Q: What is the target?

A: An acyltransferase from Lactobacillaceae, possibly just one domain of it. The binder is a nanobody, numbered sequentially rather than by an antibody scheme.

Target: MNISKFLSMNNIIKSKLKIIFFKIIYHHQLFGAKSIRFRKRFNIQIGKYGRVYIGNRVFFNNDVSVNALECISIGDDVIIGENVKIYDHNHVFGGDSQVVEKHKFKTSPIKIGDNVWIGSNVTILKGVTIGDRSIISAGSVINKDVSSDVIYQQKRISNETVITYYD

Q: Here is the starting nanobody: DVQLVESGGGLVQAGGSLGLSCAASGTISSVIAMGWYRQAPGKQREMVATSRFFGTTLYADSAKGRFTISRDNAKNTVYLQMNSLKPEDTAVYYCNYILSADFEFIGLYWGQGTQVTVSS

Folding the sequences together gives this model.
Amino acid sequence: MNISKFLSMNNIIKSKLKIIFFKIIYHHQLFGAKSIRFRKRFNIQIGKYGRVYIGNRVFFNNDVSVNALECISIGDDVIIGENVKIYDHNHVFGGDSQVVEKHKFKTSPIKIGDNVWIGSNVTILKGVTIGDRSIISAGSVINKDVSSDVIYQQKRISNETVITYYD
Amino acid sequence: DVQLVESGGGLVQAGGSLGLSCAASGTISSVIAMGWYRQAPGKQREMVATSRFFGTTLYADSAKGRFTISRDNAKNTVYLQMNSLKPEDTAVYYCNYILSADFEFIGLYWGQGTQVTVSS
């Protein structure tokens, strides 16, 4: 057996075992995920009332996390780059008190369509729908819907302000 | 830099066949999609066929059943086999590559185009 082929087979086996583990832990909350592949430190976290749907032939690169309190769905034939974070919720902190309860979170479902390509270091925020066959440029923070069949890019504008020193 | 060169165009009689190829040269990293578009005189450029990651293919309705897209990733080449050609297939055909590198979208690249003329 070629060493490269052996390592490839071992990685496939480890991935299948990890998916089975997630399906056992989240058996009423994680759906699909029949033919997904992932690299290191992929994680799924589903809150008490959350649901996650993952279609067929989905690839998660290193350090991807899927974090659901309500619903995150991912279609078929999706590639997700390194360090992508998907959150269907935000923390809301009150004035003088720090209370973390369900009603202090705002949730809104996320839907990622079919044949979507998501670049590295993308953050997908609550309530976003990403249309089919779209490409999300690396480093984007997605806080609004993305149409189907587009390349989504965010331009950056830089400013410089001279530091004023006082003694 | 990336350069795309189409070949295989020409004059053919209705009902005939042509094979187009598009070779990419330069620094080619990961390919998100390779596709064929066409533009007839006085019309907008339109998609004909696209080969995307995971082997997903898309065809315009006018091309389904007659045209076949294929790719050779080792040669960075995409092909379009066109059968049962009709006069309305007459156009300049352009190839298109969508590339990425190290998890970042790099850009869209277009070839110079190759003329296909279908006579009745």

Where does it sit?

A: On strands and loops where the target's hydrophobic I79, W117, I135 and I151 lie beside polar R57, D77, N115 and R133. All structures and outcomes here are computed predictions, with no binding measured.

Q: The first round tries F103S in CDR3, where the phenylalanine rests against the target's N61. What happens?

A: Predicted binding is much weaker, and the variant cannot be placed reliably. The large ring may supply contact or loop support that serine cannot. The starting design remains the template, the best so far.

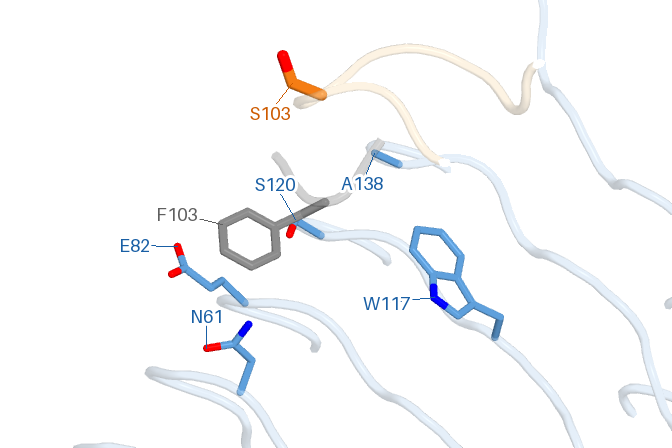
F103S near the target's N61 and W117, with the old side chain gray, the new one orange and target residues blue. In every panel, a dashed line is a polar contact in that particular model; a bond that most other predictions lack is treated as absent in the text.

Q: In CDR2, F54 lies against the target's R57, D77 and I79. What does F54Y do?

A: It scores far below the template, with no dependable placement. The added hydroxyl may be crowded, or buried without a partner.

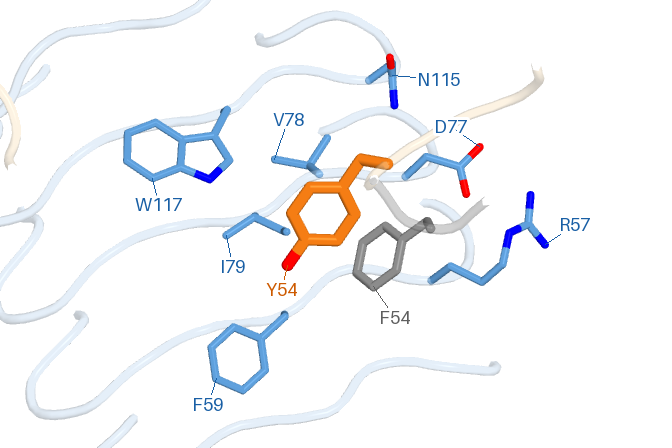
F54Y with the target's R57, D77 and I79.

Q: And F54W, at the same patch?

A: Predicted binding is weaker, though the drop is less severe. Its position is also uncertain. Tryptophan keeps an aromatic face but is probably too bulky.

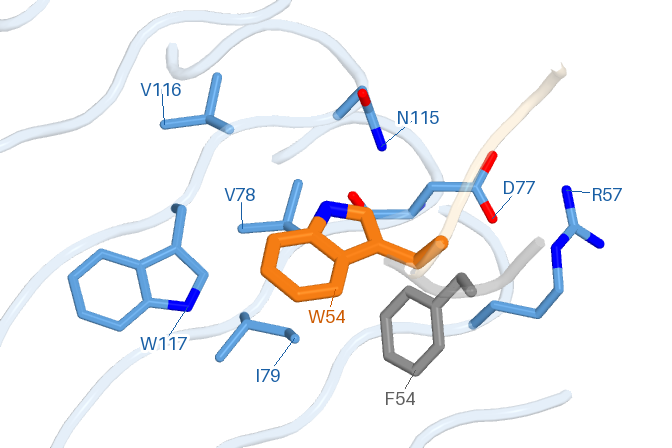
F54W beside the target's R57, D77 and I79.

Q: The binder's R52 hydrogen-bonds to the backbone of target N115 and R133 and to the N115 side chain, while the binder's T56 touches N115. What about R52K/T56Q?

A: The pair is far inferior by the score and finds no clear binding mode. Lysine keeps the charge but probably cannot reproduce arginine's spread of hydrogen bonds, although either edit could be responsible.

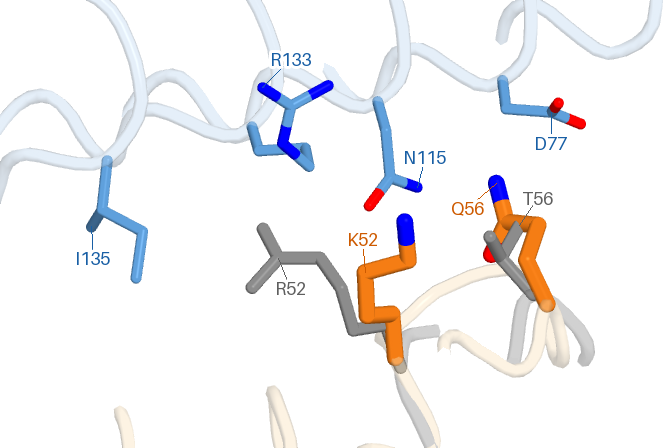
R52K/T56Q near the target's D77, N115 and R133.

Q: R52I/L108R changes that arginine along with a CDR3 leucine that meets the target's I151. How does it fare?

A: It scores far below the template, and its contacts are unresolved. Isoleucine's side chain cannot hydrogen-bond, and the new arginine brings charge to a hydrophobic contact. Either could hurt.

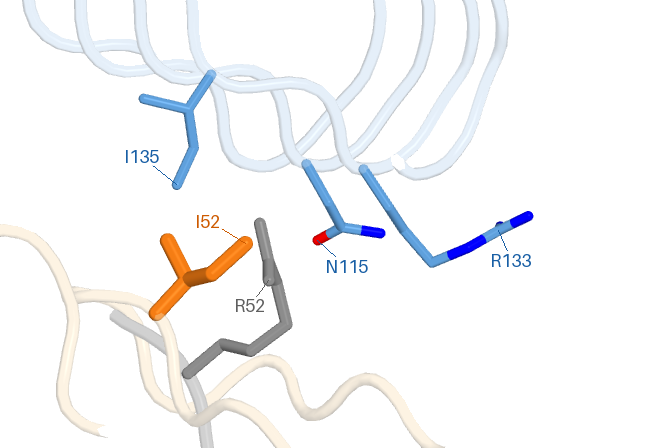
R52I with the target's N115, R133 and I135.

Q: What does F54E do, replacing the ring beside the target's R57, D77 and I79?

A: Predicted binding is much weaker, with no trustworthy structure. Glutamate might pair with R57, but it would also face acidic D77 and cover I79 poorly.

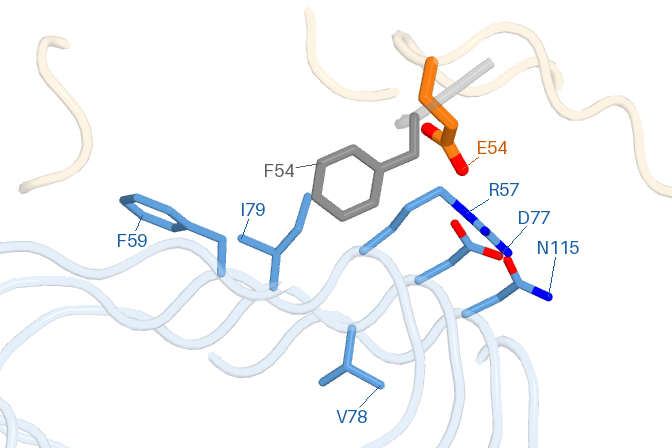
F54E among the target's R57, D77 and I79.

Q: How about T56K alone, where threonine touches the target's N115?

A: By the score it is far inferior, and its placement is unclear. Although the target's D77 is nearby, a long, charged side chain may not fit this spot.

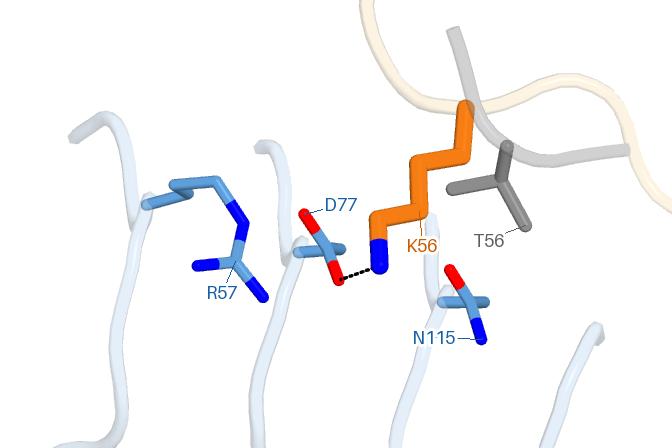
T56K near the target's R57, D77 and N115.

Q: In CDR2, F53 sits against the target's I79, N115 and W117, and the binder's L108 meets target I151. What comes of F53L/L108M?

A: It scores far below the template, without a settled position. Both residues stay hydrophobic, so shape may matter, especially the flat ring at 53, but the two effects cannot be separated.

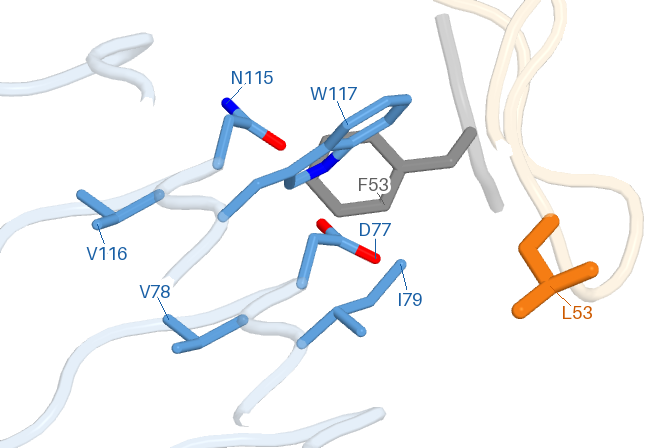
F53L beside the target's I79, N115 and W117.

Q: I32 in CDR1 contacts the target's W117 and I135. What about I32Y?

A: Predicted binding becomes much weaker, and no convincing complex emerges. Tyrosine probably overfills a space suited to a compact hydrophobic residue.

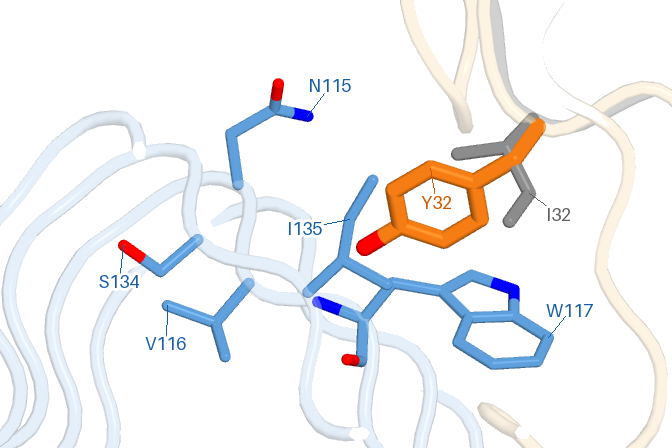
I32Y with the target's W117 and I135.

Q: And I98Y in CDR3, where isoleucine leans on the target's I135?

A: This variant is far inferior by the score and cannot be positioned with confidence. A rigid ring may disrupt the fit between the isoleucines.

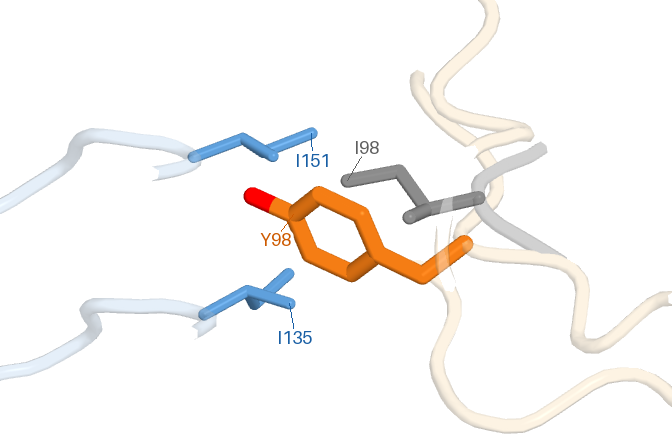
I98Y near the target's I135 and I151.

Q: R52S changes only the arginine bonded to the target's N115 and R133. What is the result?

A: Much weaker predicted binding, with the placement in doubt. Serine is probably too short to reach those partners. This isolates R52 as important, consistent with both earlier pairs that replace it.

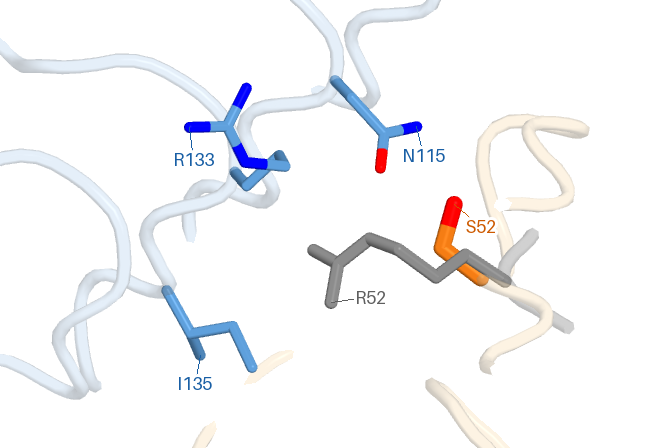
R52S with the target's N115, R133 and I135.

Q: What about F53S, at the contact with the target's I79, N115 and W117?

A: It scores far below the template and yields no reliable arrangement. Serine likely leaves a gap where the ring covers hydrophobic surface.

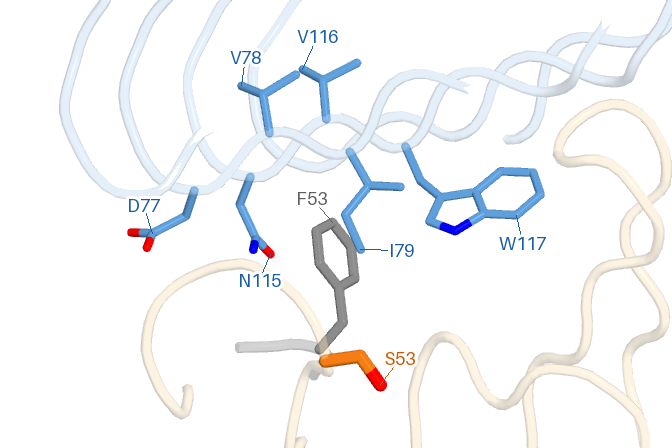
F53S among the target's I79, N115 and W117.

Q: F105 in CDR3 lies against the target's I135, I151 and Q153. What does F105Y do?

A: Predicted binding is stronger, and this becomes the template. The tyrosine only grazes the target's S137 and Q153, so its contacts do not explain the gain. The loop may settle differently.

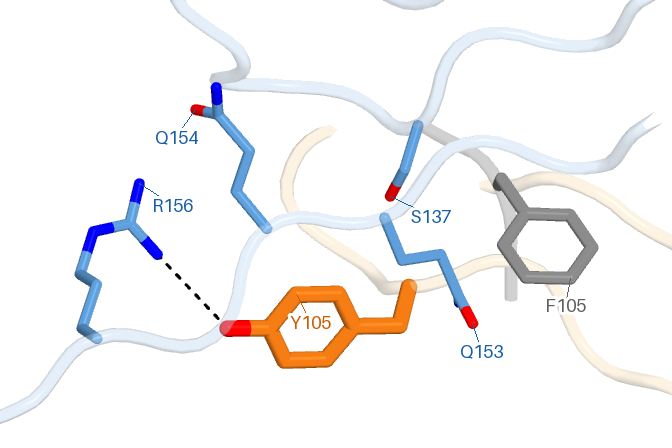
F105Y near the target's S137 and Q153.

Q: In this template, S30 in CDR1 touches the target's W117, and the binder's F53 meets target I79, N115, V116 and W117. How does S30T/F53M fare?

A: It is far inferior by the score, with an uncertain binding mode. Flexible methionine may be a poor substitute for the ring, in line with the other edits at 53, though S30T could contribute.

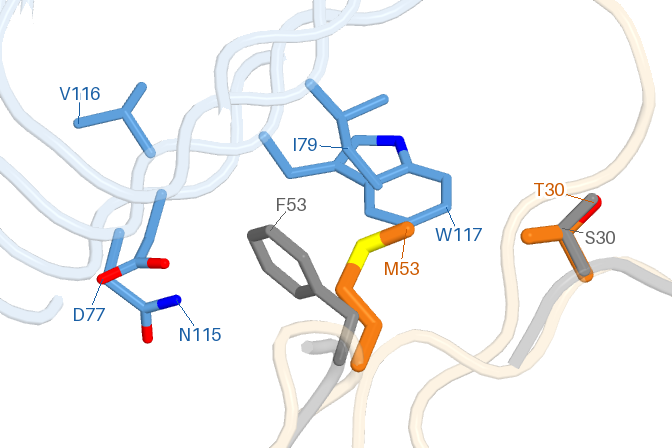
S30T/F53M with the target's I79, N115, V116 and W117.

Q: The binder's I32 still meets target W117 and I135, while its F103 now just brushes target N121 and A138. What about I32L/F103V?

A: The pair scores far below the template, and its contacts cannot be trusted. Leucine's different branching may spoil the fit, or the ring at 103 may support the loop. Neither edit is isolated.

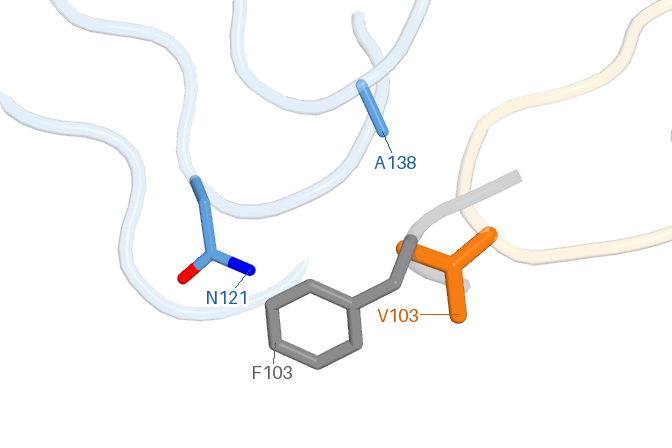
F103V near the target's N121 and A138.

Q: L58 in CDR2 contacts the target's R133, and the binder's Y105 lightly touches target S137 and Q153. What does L58Y/Y105Q give?

A: A design that is superior by the score, so both edits enter the template. The binder's Y58 reaches target N115 as well as R133, Q105 has no consistent target contact, and T56 loses its packing against N115. A tyrosine face plausibly suits arginine and amide groups, but the gain belongs to the pair.

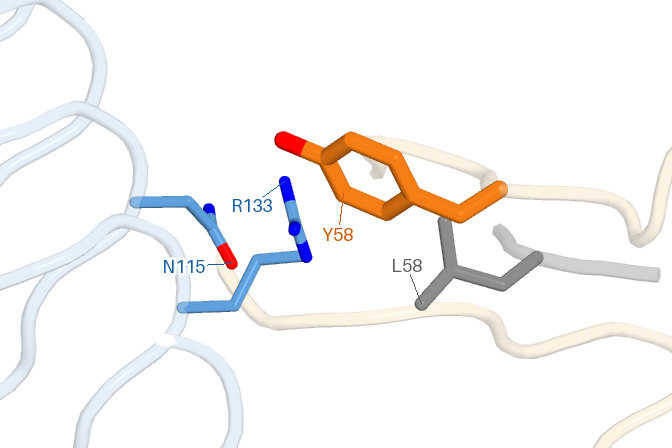
L58Y with the target's N115 and R133.

Q: The binder's T56 now only skims the target's D77 and N115. What does T56V do?

A: Predicted binding is stronger, and the edit is kept. Valine nestles against both residues. Swapping a hydroxyl for a methyl preserves the small, branched shape and probably improves the fit, where lysine seems too long or too polar.

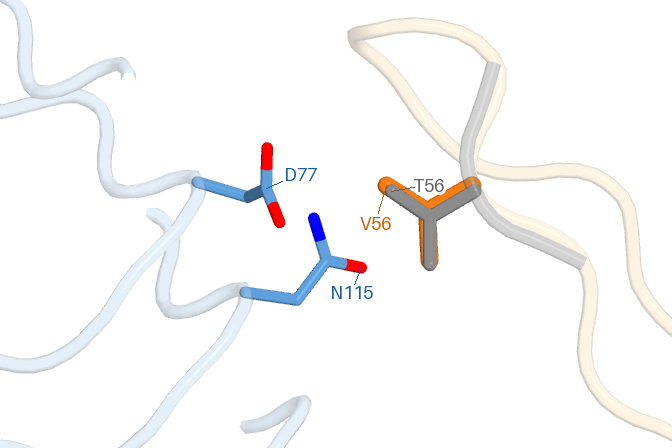
T56V beside the target's D77 and N115.

Q: Which design is best overall?

A: The one carrying T56V/L58Y/F105Q relative to the start. It scores far above the starting design, though its predicted interface is only moderately confident.

Final sequence: DVQLVESGGGLVQAGGSLGLSCAASGTISSVIAMGWYRQAPGKQREMVATSRFFGVTYYADSAKGRFTISRDNAKNTVYLQMNSLKPEDTAVYYCNYILSADFEQIGLYWGQGTQVTVSS

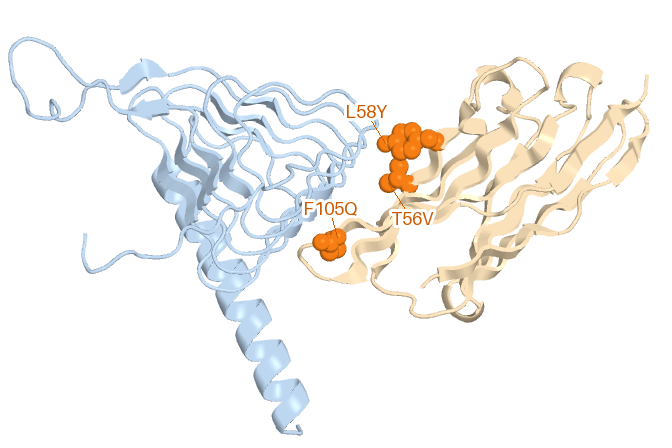
The final complex, with the target pale blue, the binder pale orange and side chains that differ from the start as orange spheres.

Q: What does this target want from a binder?

A: The predictions favor a closely fitted CDR2. R52 hydrogen-bonds to the target's N115 and R133, F53 covers the target surface from V78 and I79 to W117, and F54 rests on target D77 and I79. Small, hydrophobic V56 suits the edge by target D77 and N115, and aromatic Y58, tested only in a pair, lies along target N115 and R133.

They also favor compact hydrophobic residues over the target's W117, I135 and I151, supplied by the binder's I32, I98 and unedited I106. The binder's E104 touches target A138, and position 105 needs no steady contact.

On the binder, the predictions argue against replacing R52 or the rings at 53, 54 and 103, putting tyrosine at 32 or 98, and adding charge at 54 or 56.